# Designing a minibinder for a Pseudomonas DUF416 protein

The target is a DUF416 domain-containing protein from Pseudomonas.

Target sequence: MTFPSEGKQILLGALRVLTPTERAKFSAWCLYYFETDPGIIVFFEKVLGGQAKNWVASLARRLWSYDGSADISQSDLSFLEVLDWDVDAVSESDIDVSQGLTDYLAAAAFAVKGVLTGREEDIYACSENVINRLDYLMSFNEYETNEDLVEAEFESQVDFLRSVSSGQLKIDWSR

Starting binder: MSEDNAKIIALIRRAARKTSKLLERLAEVKERKSRGEISEEEAEAKERKLEAAIAAYALQISRLRDYL

This is the structural model for those sequences.
């Protein structure tokens, strides 16, 4: 873990005061990060097909619109469980996005788990996958920037959580 | 162990299989380097990418276990 424990407790505290609906919106917002990475999305389609990619995108939309009556269930975890691909078929240039897709699917699984359990720790686990992806990218100098991407993402996550709890969240929150 | 935990364990196993495959690729790169089939510079670039991906999978497995 490269993320300080104080940051984790700040996010957990912000999550703890949210309703299940607000937590689901945050999870959906975290999943939207991965949809904005065209390398991951192209690779997703290549190894698992467009139907699976669209299903995960649809899951994020169901989480965004979750109002306690949405159909989020164990069957969603079961669908995510069967999404797998052979690393031997992954080209050298796709190793990065293959790891990124694993982060995306783990985040989706924790988003579903968090709705089912009502535990803020599961929603934090969803958001942690975005942090882990950014930390991975920064560790290899393949993402040339002067900005600390992990710190910027942490600040964005706190800002989102405080915006949704105050009722000032914009409906089409983009990343 | 709950049903949702069983699904998380499946994700752990998936990441572990991928890690094992990447370790095989890393060994192949090191062997090609030792035989002189690729330059030291080529080998170092490939090793760095593979080692980083392996470390990222190891971290992911650790995080998934924390949430069981």
């Amino acid at each position: 873990m490269t993320f300080p424990s104080e940051g984790k407790q700040i996010l957990l505290g912000a999550l703890r005061v949210l309703t299940p609906t607000e937590r689901a919106k945050f999870s959906a917002w975290c999943l939207y990060y991965f949809e904005t990475d065209p390398g991951i999305i192209v690779f997703f389609e290549k190894v698992l097909g467009g139907q699976a990619k669209n299903w995960v995108a649809s899951l994020a939309r169901r989480l965004w619109s979750y109002d306690g009556s949405a159909d989020i269930s164990q069957s969603d975890l079961s669908f995510l469980e069967v999404l797998d691909w052979d690393v031997d078929a992954v080209s050298e240039s796709d190793i990065d996005v293959s790891q990124g897709l694993t982060d995306y699917l783990a985040a989706a699984a924790f988003a579903v788990k968090g709705v089912l359990t009502g535990r803020e720790e599961d929603i934090y686990a969803c958001s942690e996958n975005v942090i882990n992806r950014l930390d991975y990218l920064m560790s290899f100098n393949e993402y040339e920037t002067n900005e600390d991407l992990v710190e910027a993402e942490f600040e964005s996550q706190v800002d989102f959580l405080r915006s949704v709890s105050s009722g000032q969240l914009k409906i089409d929150w983009s990343r | 162990m709950s049903e949702d935990n069983a699904k998380i364990i499946a994700l752990i196993r998936r990441a572990a299989r991928k890690t094992s495959k990447l370790l095989e690729r890393l060994a192949e790169v090191k062997e090609r380097k030792s035989r002189g089939e690729i330059s030291e510079e080529e080998a170092e670039a490939k090793e760095r990418k593979l080692e980083a991906a392996i470390a990222a999978y190891a971290l992911q497995i650790s995080r998934l276990r924390d949430y069981l």

All structures and binding effects described here are computed predictions, not measurements.

## The target's helices and acidic loop

Does R63Q damage the interface of the starting binder? No, it likely benefits binding by a large margin. On binder helix 2, Arg63 rests against the target's Glu128 without forming a salt bridge. Gln63 keeps that packing and hydrogen-bonds to both Glu128 and Asn132. The shorter, neutral amide seems to fit these partners better, outweighing a salt bridge lost between binder Arg14 and target Asp84. This design becomes the reference, the best so far, on which the next step builds.

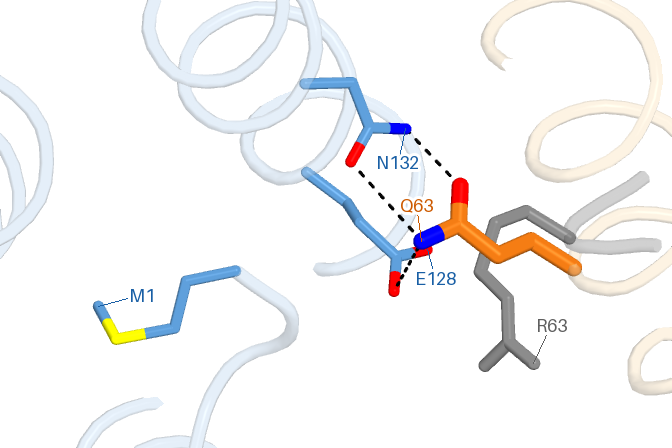
R63Q beside target Glu128 and Asn132, with the old side chain in gray, the new one in orange and target residues in blue. Dashes in these pictures mark polar contacts in a single prediction; a bond that most other predictions lack is treated as absent in the text.

If we introduce R25H, does binding go down? Yes, it is predicted to drop sharply. Arg25, on binder helix 1, hydrogen-bonds to the target backbone at Val87 and Val90, whereas His25 only grazes Val90. Histidine probably lacks the reach to replace arginine's hydrogen bonds. The reference keeps Arg25.

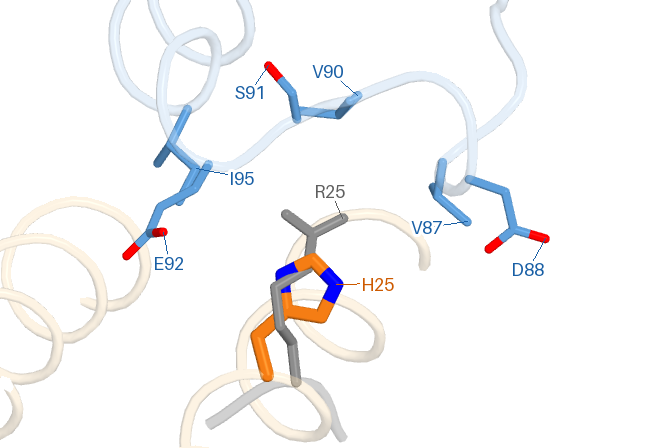
R25H with target Val87, Asp88 and Val90.

Will the target be bound less tightly after D4E/K18R? No, more tightly, according to the prediction. Both swaps lie on helix 1. Asp4 packs against target Lys113 and forms a salt bridge with Arg119. The longer Glu4 gives up that bridge, keeps Lys113, and reaches Gln74 with a hydrogen bond and Leu77 with packing. Arg18 repeats what Lys18 does: a salt bridge to target Asp84, a hydrogen bond to the Trp85 backbone, and packing on Trp85 and Val87. Neither swap can be credited alone, and both enter the reference.

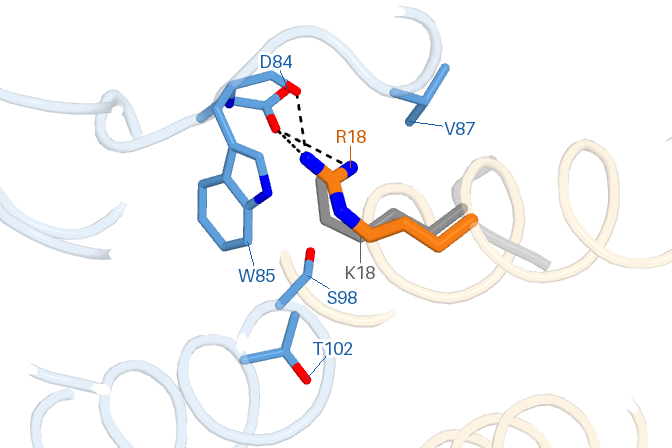
K18R with target Asp84, Trp85 and Val87.

If K7V is made, is the result a stronger or weaker binder? Stronger, in the model. Lys7, on helix 1, lies against target Leu77, Ser78 and Glu81, with a salt bridge to Glu81. Val7 instead nestles against Leu80, Glu81 and Ala109. Compact hydrophobic packing appears to be worth more here than the charge pair. Val7 joins the reference.

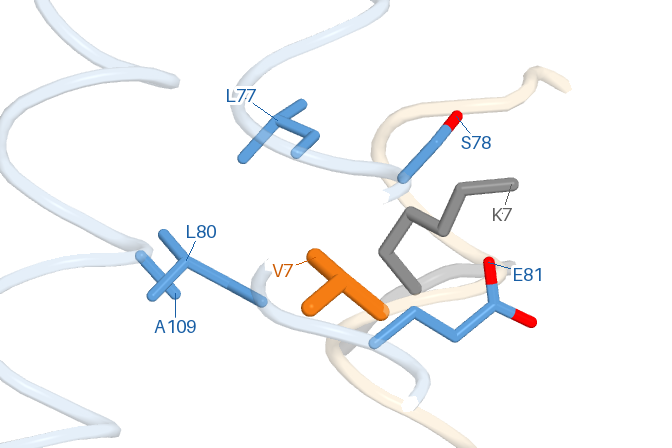
K7V with target Leu77, Leu80, Glu81 and Ala109.

## Around binder helix 2

How is binding affected by A52V/Q60S? It isn't, really, in the prediction. Ala52 touches target Tyr136, and the larger Val52 adds Ser139 and Phe140. Meanwhile, Gln60's hydrogen bonds to target Thr102 and Asp103 vanish, with the short Ser60 only brushing Asp103. A gain may offset a loss, or neither may matter much. The reference is unchanged.

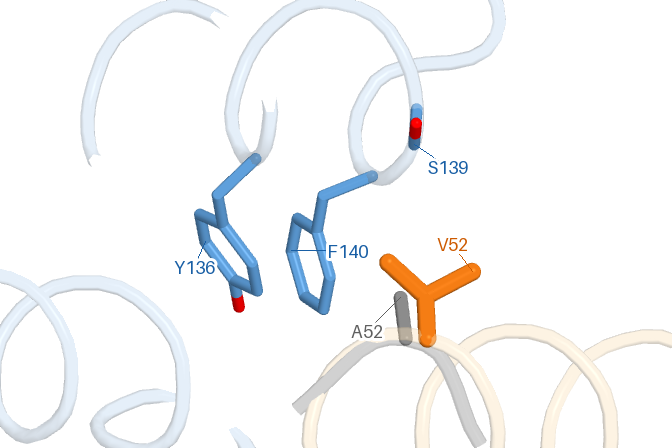
A52V with target Tyr136, Ser139 and Phe140.

Does L59S harm the interface? No, binding likely holds. Leu59 makes only glancing contact with target Asn132, while Ser59 hydrogen-bonds to the backbone of target Met1. The leucine probably has little to lose, and a bond to a chain end may add little. Leu59 stays.

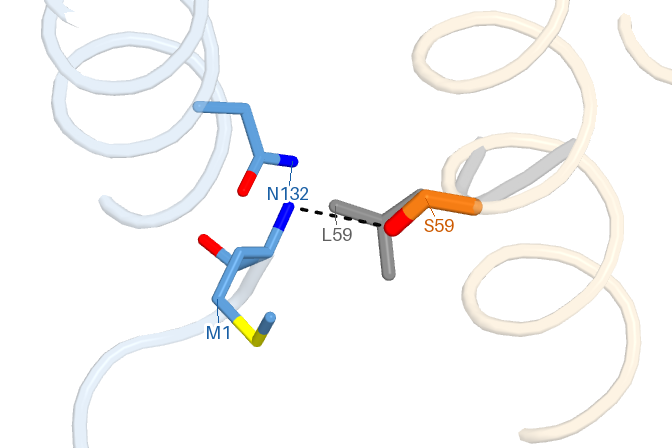
L59S with target Met1 and Asn132.

If we introduce K49R, does binding fall? No, it is expected to hold steady. Lysine and arginine both lie against target Phe140, so one long, positive side chain seems as suitable as the other. The reference retains Lys49.

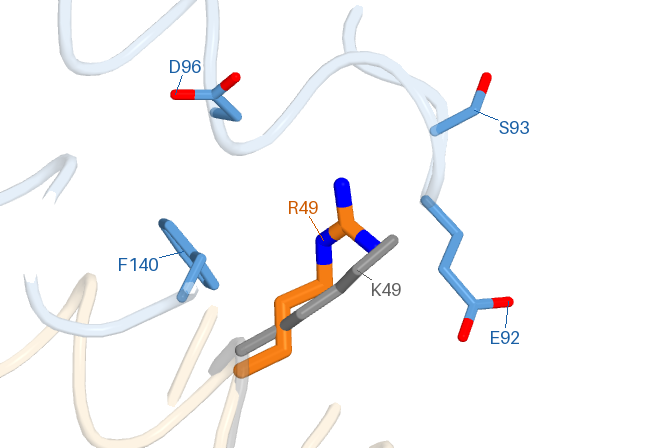
K49R with target Glu92 and Phe140.

Will the target be held less tightly after L22I/Q60R? No, about equally tightly, the model suggests. On helix 1, Leu22 packs against target Ile95, which Ile22 scarcely reaches. Arg60 trades glutamine's hydrogen bonds to target Thr102 and Asp103 for a salt bridge to Asp103, plus packing and a backbone hydrogen bond at Asn132. The separate effects are unknown, and neither swap is kept.

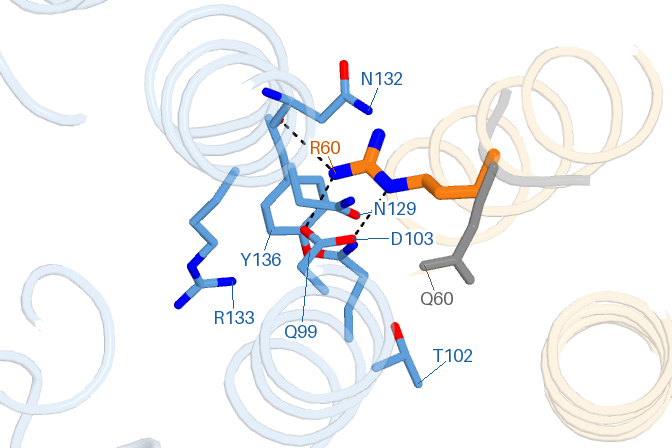
Q60R with target Thr102, Asp103 and Asn132.

Would L59W give a stronger or weaker binder? Neither; predicted binding is comparable to the reference. Trp59 turns leucine's faint contact with target Asn132 into a hydrogen bond, and binder Tyr67 regains one to target Glu128. These contacts do not explain the lack of benefit, and the swap is left behind.

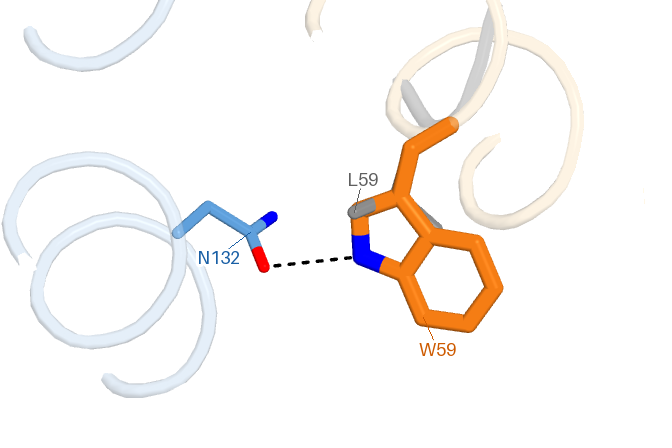
L59W with target Asn132.

What does L59H do to binding? Very little, by the prediction. Like tryptophan, His59 hydrogen-bonds to target Asn132 where leucine hardly reaches it. With small, large and polar replacements all faring alike, position 59 looks peripheral. The reference keeps leucine.

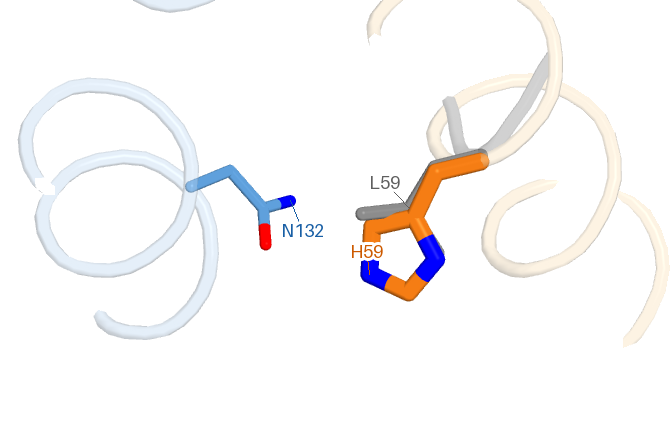
L59H with target Asn132.

Does A56K damage the interface? No, binding is likely preserved. Ala56 sits against target Gln99 and Tyr136. Lys56 keeps both, reaches Asn132 and forms a salt bridge with Asp103. However, binder Tyr57 and Gln60 lose their hydrogen bonds to the target backbone at Gln99 and Thr102, respectively, which may cancel the gain. Ala56 stays.

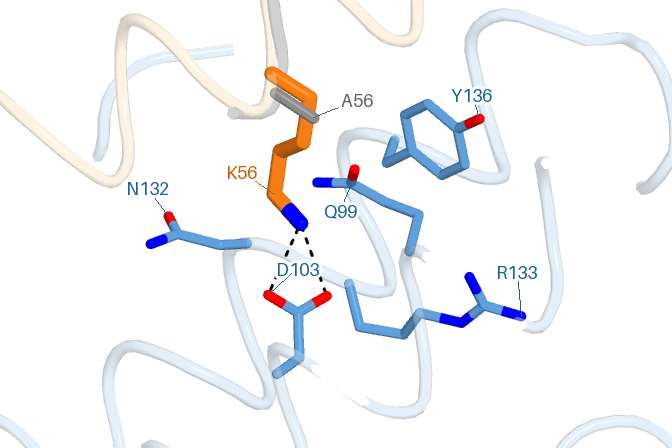
A56K with target Gln99, Asp103, Asn132 and Tyr136.

## Along binder helix 1

If we introduce E4S/N5K, does binding go down? No, it holds about level in the model. Glu4 packs against target Leu77 and Lys113, while the shorter Ser4 keeps only Lys113. Asn5 just skims Lys113, and Lys5 finds no lasting partner. Binder Val7 and Ile8 also lose some packing, so the contacts do not account for the even result. Neither swap is carried forward.

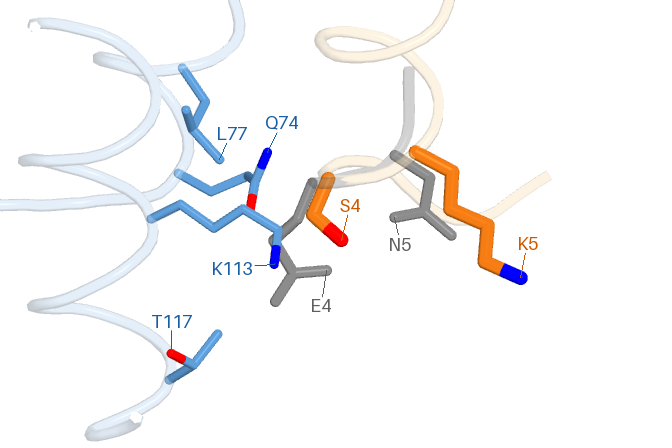
E4S/N5K with target Leu77 and Lys113.

Will the target be bound less tightly after A6E? No, predicted binding is about as tight. Ala6 is on the fringe of target Glu81, and Glu6 brings a like charge near it. Repulsion is possible, but water may screen it at this edge. The reference keeps Ala6.

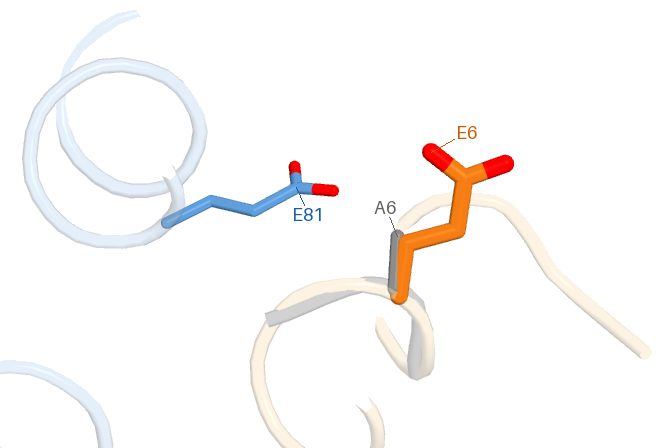
A6E with target Glu81.

Would E3Q make the binder stronger or weaker? Neither; the two are computed to be comparable. Glu3 packs against target Gln74 and hydrogen-bonds to it through the binder backbone. Gln3 keeps only the packing, suggesting that neither the bond nor the charge is essential. Glu3 stays.

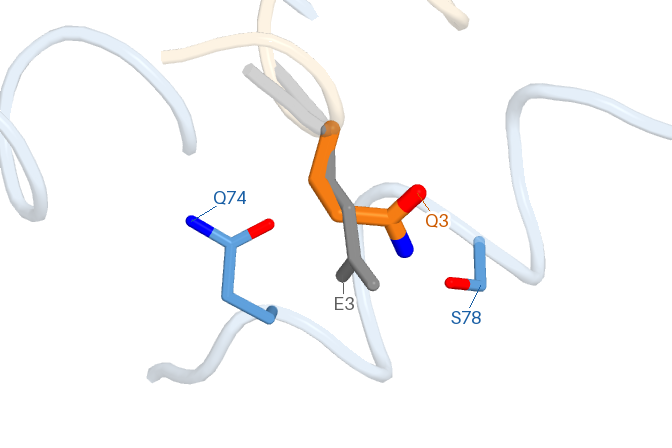
E3Q with target Gln74 and Ser78.

## Near target Tyr136 and Ile95

How is binding affected by A52G? Hardly at all, in the prediction. Removing alanine's methyl group from helix 2 reduces its packing on target Tyr136 to light contact with Tyr136 and Phe140. That packing apparently contributes little. The reference retains Ala52.

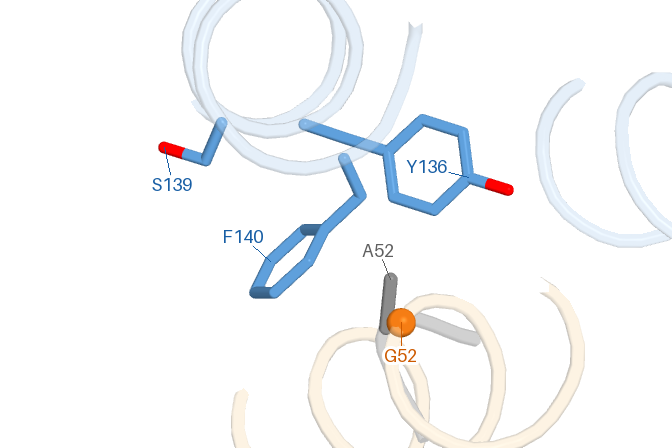
A52G with target Tyr136 and Phe140.

Does L22F harm the interface? No, binding likely holds. Leu22, on helix 1, rests on target Ile95, and the larger Phe22 covers Val87 as well. Binder Arg25 regains a hydrogen bond to the Val87 backbone, while binder Gln60 loses one to target Thr102. The patch seems to accept a ring without rewarding it, and Leu22 stays.

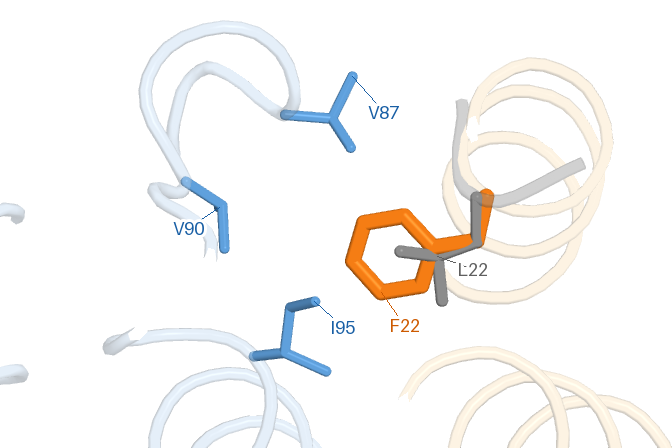
L22F with target Val87 and Ile95.

## What this target wants from a binder

The best design carries D4E/K7V/K18R/R63Q and is predicted to bind far better than the start.

Final binder: MSEENAVIIALIRRAARRTSKLLERLAEVKERKSRGEISEEEAEAKERKLEAAIAAYALQISQLRDYL

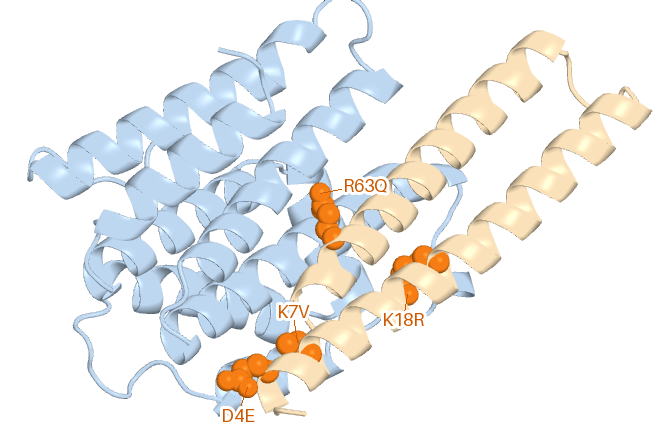
The whole final complex, with the target in pale blue, the binder in pale orange and side chains that differ from the start as orange spheres.

The predictions most clearly favor Gln63 for hydrogen bonds to target Glu128 and Asn132, Arg25 for reaching the target backbone around Val90, and a compact hydrophobic Val7 against target Leu80 and Ala109. Glu4 and Arg18 are favored as a pair, although Ser4 is tolerated alongside Lys5.

In the final model, binder Arg17, Arg18, Lys21 and Lys46 supply positive charge to target Asp84, Asp88 and Glu92. Binder Ile8, Leu64 and Tyr67 cover target Phe110 with hydrophobic or aromatic side chains, and Tyr57 lies on target Gln99 and Thr102. Apart from position 18, these are never varied, so their importance is inferred from contacts alone.

Binder positions 3, 6, 22, 49, 52, 56 and 59 tolerate the single swaps tried, with no predicted gain. The predictions argue against shortening Arg25 to histidine, and against choosing a residue for opposite charge alone: at positions 7 and 63, a well-fitting neutral side chain does better than a positive one beside a target glutamate.